Engineer: The target is a LIM zinc-binding domain-containing protein from Eumetazoa.

Target sequence: MPFTPAPQKKCQRCAKSVYQAEEKKDSNGKPWHKSCFTCTDCKKGLDSTTLTMHDDDIYCKSCYGKNYGPKGYGFGGGAGALTRTQ

Starting nanobody: EVQLVESGGGLVQPGGSLTLSCAASGFTIRNYSLAWYRQAPGKKRELVAGINLYGATLYMDSVKGRFTISRDNAKNSVYLQMNSLRAEDTAVYYCATRRGSSISEESYVKYMKLWGQGTLVTVSS

The two are predicted to dock like this:
Amino acid sequence: MPFTPAPQKKCQRCAKSVYQAEEKKDSNGKPWHKSCFTCTDCKKGLDSTTLTMHDDDIYCKSCYGKNYGPKGYGFGGGAGALTRTQ
Amino acid sequence: EVQLVESGGGLVQPGGSLTLSCAASGFTIRNYSLAWYRQAPGKKRELVAGINLYGATLYMDSVKGRFTISRDNAKNSVYLQMNSLRAEDTAVYYCATRRGSSISEESYVKYMKLWGQGTLVTVSS
């Protein structure tokens, strides 16, 4: 049987074709370009260990916590977010 | 206070053109995805075109090549340029927004949060 090319997958962020060499998959197995695999809010690059999903979109853990975490007394900068409590 | 307001609808002859505008107030569209939907009499509301916060676009086959969605973050507005209009394009057109970047029909069905009141487009001789 002759080989046939795999069907083209469409990137979740840009709706353009994703070839295997440039593909990243989210936690639901959906395809993204490597260049599109960035946090929706802060645009930093993601991988399978740093990604968090919400509403079929991708976020870094920091932005996910800011958008969907409880409001509190934390300071919003770096490692100092828990340096002070009320 | 947070709202979307569509404008630009009206009566137009077949083959004509019309530009719809959607102005947001009470929030900035910079970090939101937006879309246009339409509902013809007796039919369900359907997606027409979407644009995400990065500028990527999605068009339904029925309008591809005739309609163009665009956004202007500085004017806090999204637009739908409609060319080569047909009678079947007659509908109330709605603007809607959501957070997130996914540009798929499924995402635009599931996650739209804020809707405008609509603007009527009638294509008739």
């Amino acid at each position: 049987m002759p080989f046939t090319p795999a069907p083209q997958k469409k990137c979740q962020r840009c709706a353009k074709s994703v070839y295997q060499a440039e593909e990243k998959k989210d936690s639901n197995g959906k395809p993204w370009h490597k260049s599109c695999f960035t946090c929706t809010d802060c645009k930093k690059g993601l991988d399978s260990t740093t990604l968090t999903m919400h509403d079929d979109d991708i976020y870094c853990k920091s932005c996910y916590g800011k958008n969907y975490g409880p409001k509190g007394y934390g300071f919003g900068g770096g490692a100092g977010a828990l340096t002070r409590t009320q | 206070e947070v709202q979307l307001v569509e404008s630009g609808g009206g009566l137009v002859q077949p083959g004509g053109s019309l530009t719809l505008s959607c102005a947001a107030s009470g929030f900035t569209i910079r970090n939101y995805s937006l879309a246009w939907y339409r509902q013809a009499p007796g039919k369900k509301r359907e997606l027409v075109a979407g644009i995400n916060l990065y500028g990527a676009t999605l068009y339904m086959d029925s309008v591809k090549g005739r309609f163009t969605i665009s956004r202007d973050n500085a004017k806090n507005s999204v637009y739908l340029q409609m060319n080569s209009l047909r009678a079947e394009d007659t509908a109330v057109y709605y603007c809607a927004t959501r957070r997130g970047s996914s540009i798929s029909e499924e995402s635009y069905v599931k996650y739209m949060k804020l809707w405008g009141q609509g603007t009527l487009v009638t294509v008739s001789s």

Analyst: All structures and binding outcomes here are predicted, not measured.

Engineer: Numbering sequentially along each chain, what do the nanobody replacements Ala56→Thr in CDR2 and Arg98→His in CDR3 do?

Analyst: Ala56 rests against target Cys14, and Arg98 forms a salt bridge with target Asp57. Predicted binding is reduced, with no reliable pose. Mostly neutral histidine probably sacrifices the bridge, but either replacement could be responsible.

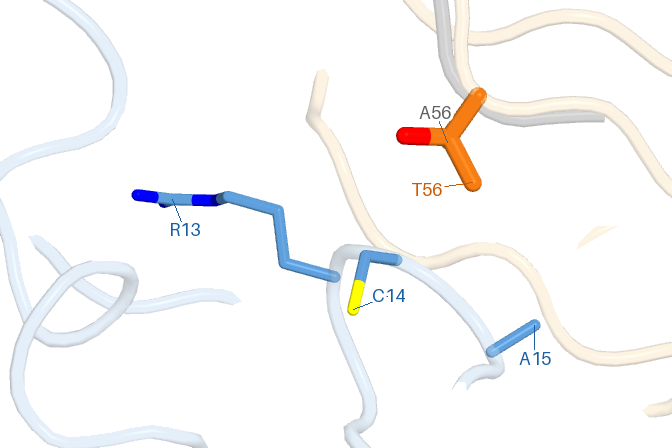
Ala56→Thr overlaid on the earlier pose near target Arg13, Cys14 and Ala15, with the old side chain gray, the new orange and target residues blue. In every panel, a dashed line is a polar contact in that particular model; the text goes by what most predictions agree on, which may be fewer bonds.

Engineer: What about Asn52→Tyr in CDR2 with Tyr111→His in CDR3?

Analyst: Asn52 hydrogen-bonds to the target's Arg13 backbone, while Tyr111 lies against target Asp55 and Asp56, bonding to the latter. The pair reduces predicted binding and leaves the placement uncertain, perhaps by disrupting those bonds.

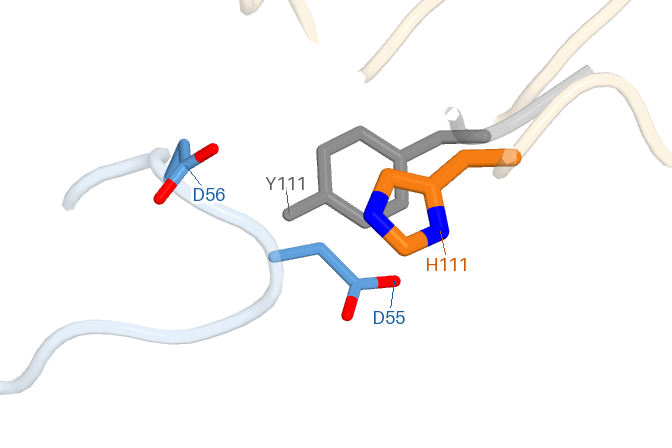
Tyr111→His overlaid on the earlier pose beside target Asp55 and Asp56.

Engineer: And Gly100→Arg in CDR3?

Analyst: Gly100 only grazes target Thr40, Asp57 and Tyr59. Predicted binding is reduced, and no clear pose emerges. Despite the nearby acid, the loop may need glycine's small size or flexibility.

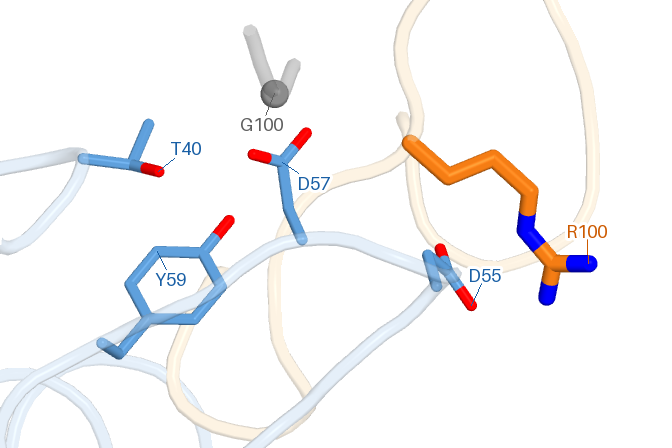
Gly100→Arg overlaid on the earlier pose near target Thr40, Asp57 and Tyr59.

Engineer: Next door, how does Ser101→Tyr fare?

Analyst: Ser101 nestles against target Arg13 and hydrogen-bonds to it, also bonding to target Asp57 through both side chain and backbone. Tyrosine reduces predicted binding. Its contacts are uncertain, but a large ring probably cannot reproduce serine's compact bonding.

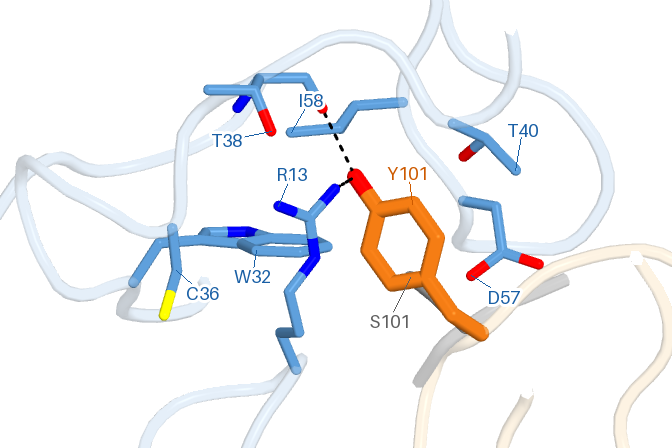
Ser101→Tyr among target Arg13, Trp32, Thr40 and Asp57.

Engineer: Suppose Tyr54→Asp in CDR2 accompanies Ser102→Tyr in CDR3.

Analyst: Tyr54 leans on target Arg13 and Lys43, and Ser102 hydrogen-bonds to the target's Asp57 and Asp56 backbone. Predicted binding is reduced, without a dependable pose. Lost aromatic packing or crowding at 102 could explain it.

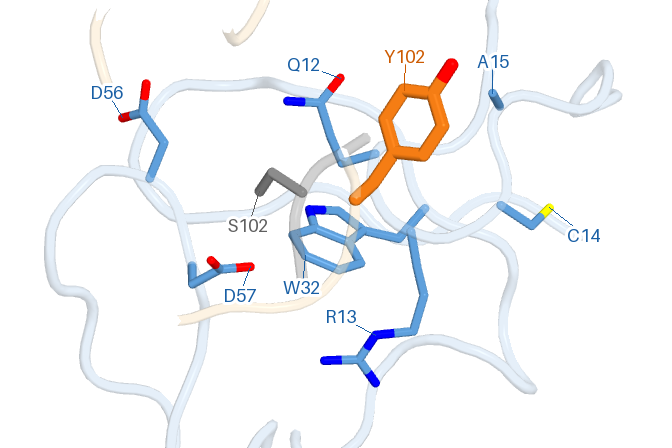
Ser102→Tyr near target Gln12, Trp32, Asp56 and Asp57.

Engineer: What does Ser102→Asn do alone?

Analyst: It replaces the same serine bonded to target Asp56 and Asp57. Predicted binding is improved, and this variant becomes the baseline. Asn102 keeps the bond to Asp56's backbone and its own backbone bond to Asp57, but trades the side-chain bond to Asp57 for packing and hydrogen bonding with target Gln12. The slightly larger side chain may fit better, although the pose also shifts.

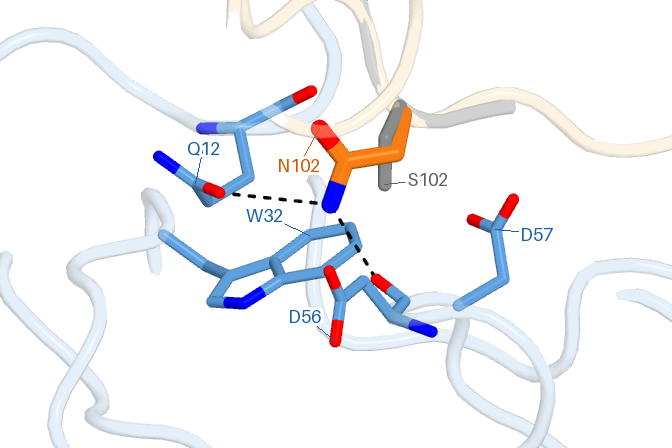
Ser102→Asn beside target Gln12, Trp32, Asp56 and Asp57.

Engineer: From there, what about Asn102→Thr, removing the amide that reaches target Gln12 and Asp56?

Analyst: Predicted binding is essentially unchanged, so Asn102 stays. Threonine sits against target Trp32 and Asp57 and keeps the backbone bond to Asp57, while binder Arg98 loses its salt bridge. Packing may compensate for the lost polar contacts.

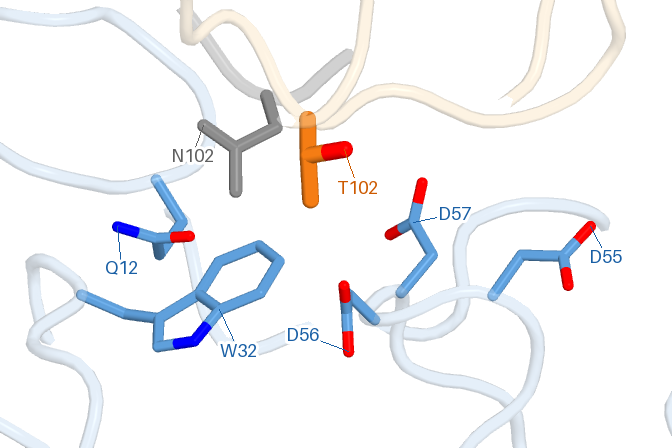
Asn102→Thr near target Gln12, Trp32 and Asp57.

Engineer: And Ser101→His together with Asn102→Thr?

Analyst: The baseline pair bonds to target Gln12, Arg13, Asp56 and Asp57. Predicted binding is greatly reduced, with no convincing pose. Since threonine alone is tolerated, histidine is the likely cause.

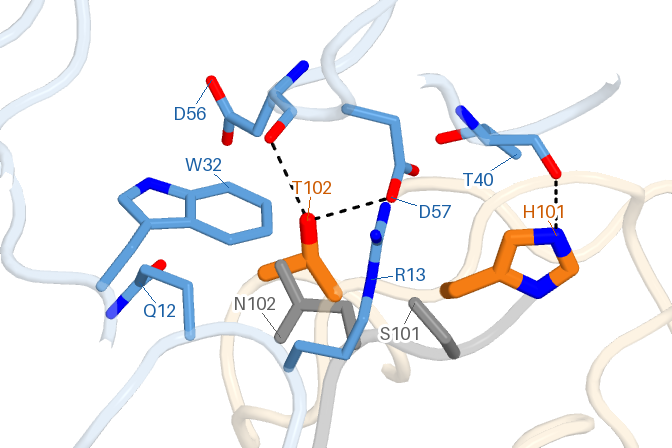
Ser101→His and Asn102→Thr near target Gln12, Arg13 and Asp57.

Engineer: What if Ser101→His comes with Tyr111→Arg?

Analyst: Ser101 links target Arg13 and Asp57, and Tyr111 covers target Asp55 and Asp56. This sharply reduces predicted binding and leaves the contacts unresolved. Any attraction between the new arginine and those acids appears insufficient.

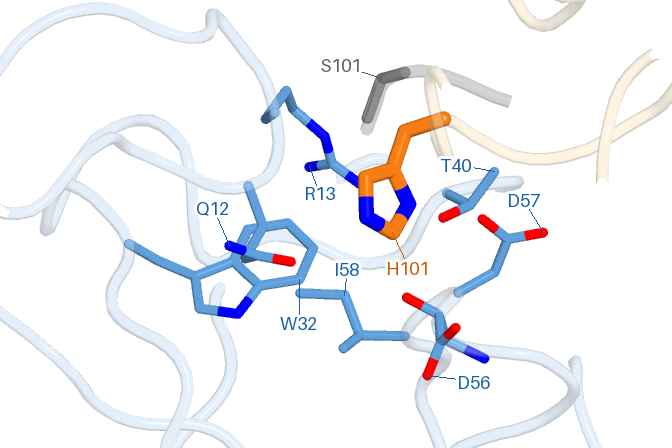
Ser101→His among target Arg13, Trp32 and Asp57.

Engineer: How about Ser101→Asn, exchanging the hydroxyl between target Arg13 and Asp57 for an amide?

Analyst: Predicted binding is reduced. Asparagine retains the Arg13 contacts and the backbone bond to Asp57, but not the side-chain bond. Binder Ile103 also loses contact with target Cys14. Serine's short hydroxyl seems better placed to serve both partners.

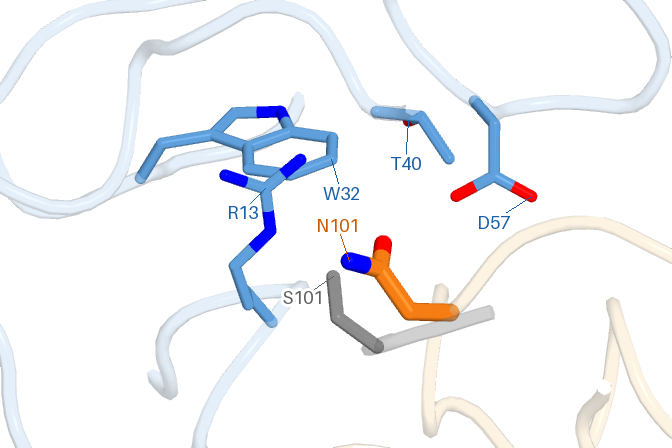
Ser101→Asn beside target Arg13 and Asp57.

Engineer: What happens with Ser101→Gly and Asn102→Gly?

Analyst: These remove side chains bonded to target Gln12, Arg13, Asp56 and Asp57. Predicted binding is strongly reduced, and the pose is undetermined. Missing bonds and a floppier loop are both plausible causes.

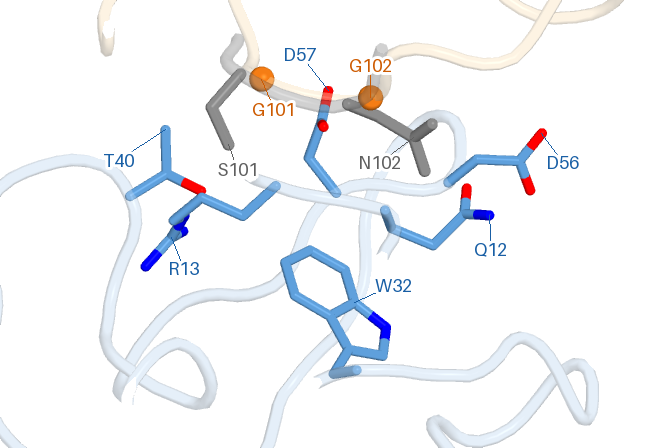
Ser101→Gly and Asn102→Gly near target Gln12, Arg13, Asp56 and Asp57.

Engineer: And Gly100→Thr with Asn102→Tyr?

Analyst: Gly100 brushes target Thr40 and Asp57, while Asn102 bonds to target Gln12, Asp56 and Asp57. The reduction in predicted binding is large. No trustworthy pose results; added bulk at either position may distort the loop.

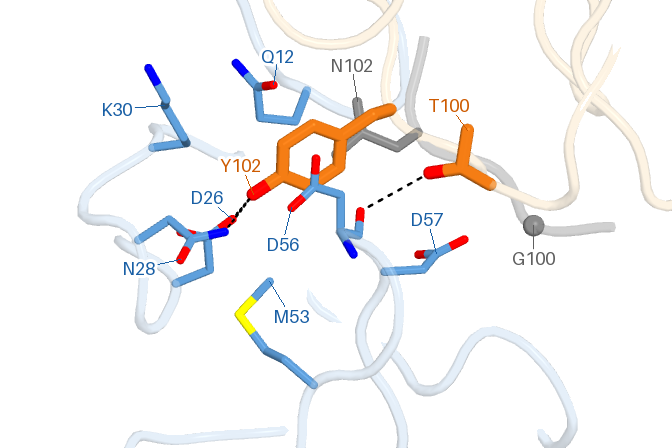
Asn102→Tyr and Gly100→Thr with target Gln12, Lys30, Asp56 and Asp57.

Engineer: How do Ser101→Trp and Tyr111→His fare?

Analyst: The serine engages target Arg13 and Asp57, and the tyrosine target Asp55 and Asp56. Predicted binding is greatly reduced, with no settled placement. Tryptophan probably cannot fit serine's space, though histidine may contribute.

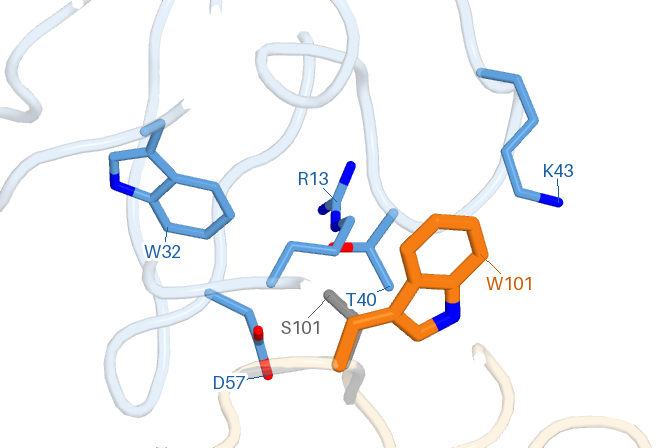
Ser101→Trp among target Arg13, Trp32, Lys43 and Asp57.

Engineer: Elsewhere in CDR3, what about Ile103→Asp with Ser107→Lys?

Analyst: Ile103 lies across target Arg13, Cys14 and Ala15 and bonds backbone to backbone with target Gln12. Ser107 has no persistent contact. Predicted binding is sharply reduced. The pose is unclear, but I suspect the cost of putting a charge where a hydrophobic side chain packs.

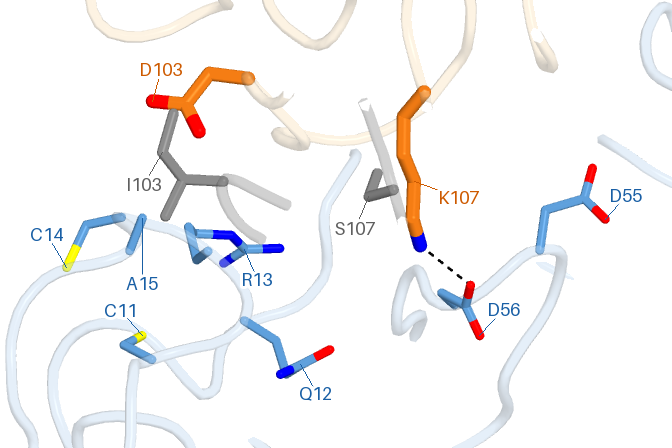
Ile103→Asp and Ser107→Lys with target Gln12 through Ala15, Asp55 and Asp56.

Engineer: And Tyr54→Asn with Ser101→Arg?

Analyst: Both old residues touch target Arg13, with Tyr54 also reaching target Lys43 and Ser101 target Asp57. This variant greatly reduces predicted binding and gives no credible pose. Losing the ring, the serine hydroxyl or both could account for it.

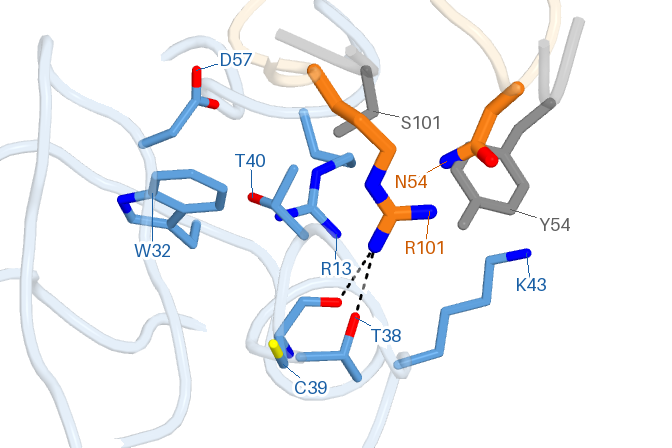
Ser101→Arg and Tyr54→Asn near target Arg13, Lys43 and Asp57.

Engineer: What about Ser33→Thr in CDR1 with Tyr54→Phe?

Analyst: Ser33 has no lasting target contact, while Tyr54 rests on target Arg13 and Lys43. Predicted binding is improved, and both replacements join the baseline. Phe54 keeps that packing, suggesting the ring suffices, and Thr33 still lacks a steady partner. Binder Ser104 gains a hydrogen bond to target Gln12, and binder Glu106 is no longer close to the like-charged target Asp56. These shifts may help, but neither replacement can be credited alone.

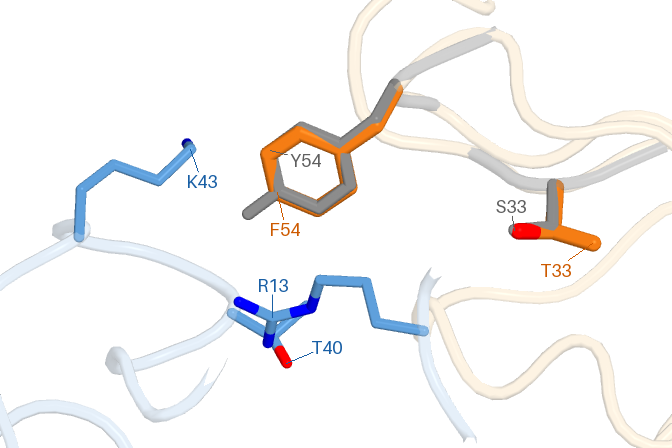
Tyr54→Phe and Ser33→Thr with target Arg13, Thr40 and Lys43, the old binder overlaid on the new pose.

Engineer: What do Asn31→His in CDR1 and Ser104→Thr in CDR3 do?

Analyst: Asn31 has no regular partner, and Ser104 has that bond to target Gln12. Together the replacements reduce predicted binding. His31 makes no stable contact, Thr104 touches Gln12 without bonding, and binder Glu106 again approaches target Asp56. The lost bond may be the cost.

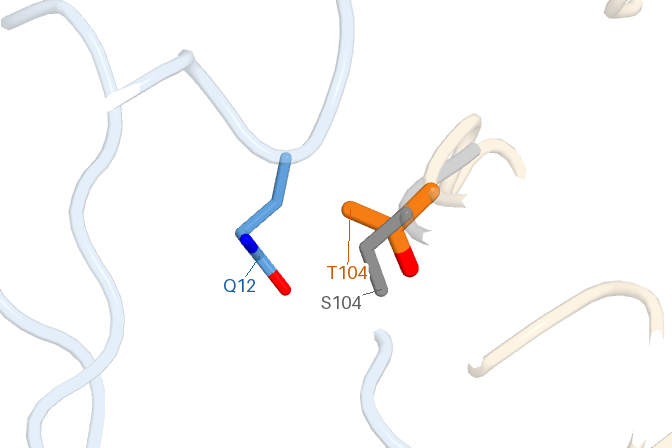
Ser104→Thr beside target Gln12.

Engineer: And Ile103→Leu, reshaping the side chain over target Arg13, Cys14 and Ala15?

Analyst: Predicted binding is reduced. Leucine loses Ala15 while keeping the other contacts, and binder Phe54 picks up target Thr40. Isoleucine's branching probably matches this surface better.

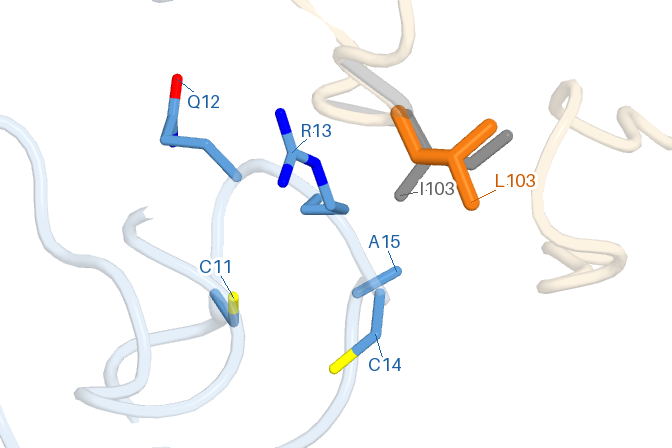
Ile103→Leu against target Cys11 through Ala15.

Engineer: What about Asn31→His with Tyr108→Leu in CDR3?

Analyst: Neither old residue consistently touches the target. Predicted binding is improved, making this the baseline. His31 just brushes target Asp41, and Leu108 has no steady contact. Binder Arg98 gains a hydrogen bond to the target's Asp55 backbone, but binder Arg99 loses its bond to target Tyr68, and binder Glu106 nears target Asp56 again. These contacts do not clearly explain the gain.

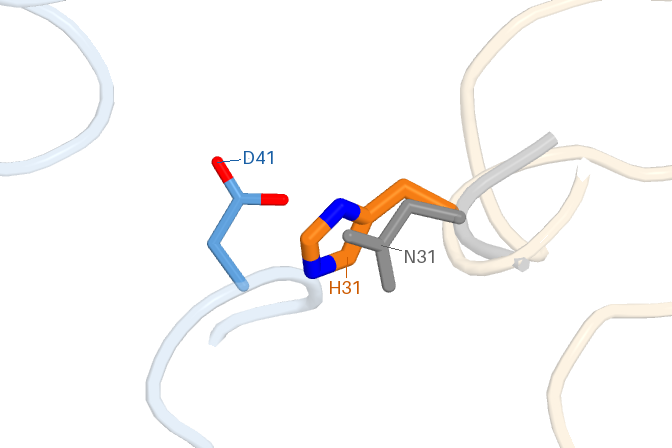
Asn31→His near target Asp41.

Engineer: Which design is best overall?

Analyst: That variant, carrying Asn31→His, Ser33→Thr, Tyr54→Phe, Ser102→Asn and Tyr108→Leu. Its predicted binding is greatly improved over the start, with a confidently modelled interface.

Final sequence: EVQLVESGGGLVQPGGSLTLSCAASGFTIRHYTLAWYRQAPGKKRELVAGINLFGATLYMDSVKGRFTISRDNAKNSVYLQMNSLRAEDTAVYYCATRRGSNISEESLVKYMKLWGQGTLVTVSS

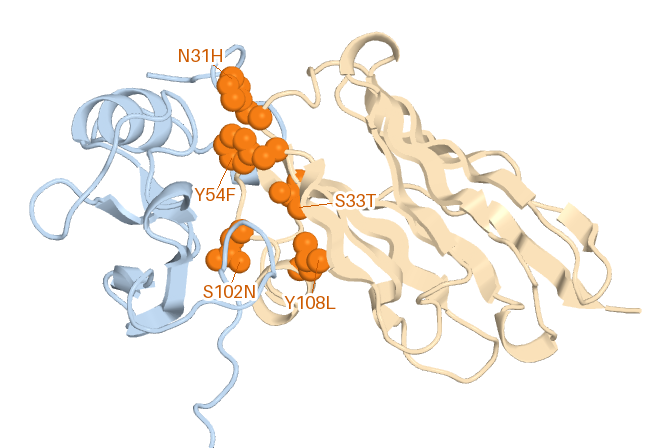
The final complex, with the target pale blue, the binder pale orange and side chains differing from the start as orange spheres.

Engineer: So what does this target want from a binder?

Analyst: The predictions favor a compact CDR3 core: glycine at 100, serine at 101 linking target Arg13 and Asp57, a modest polar residue such as asparagine or threonine at 102, and isoleucine at 103 covering target Arg13 through Ala15.

Around it, binder Arg99, Glu106 and Lys110 form salt bridges with target Asp41, Lys30 and Asp56 respectively, though no variant replaces them. Binder Arg98 bonds to the target's Asp55 backbone, and binder Tyr111 covers target Asp55 and Asp56. In CDR2, the predictions favor an aromatic ring at 54 against target Arg13 and Lys43, flanked by the binder's Asn52 and Ala56.

They argue against replacing Ser101, putting bulky side chains at 100 through 102, stripping that stretch to glycines, or changing the shape or charge at 103.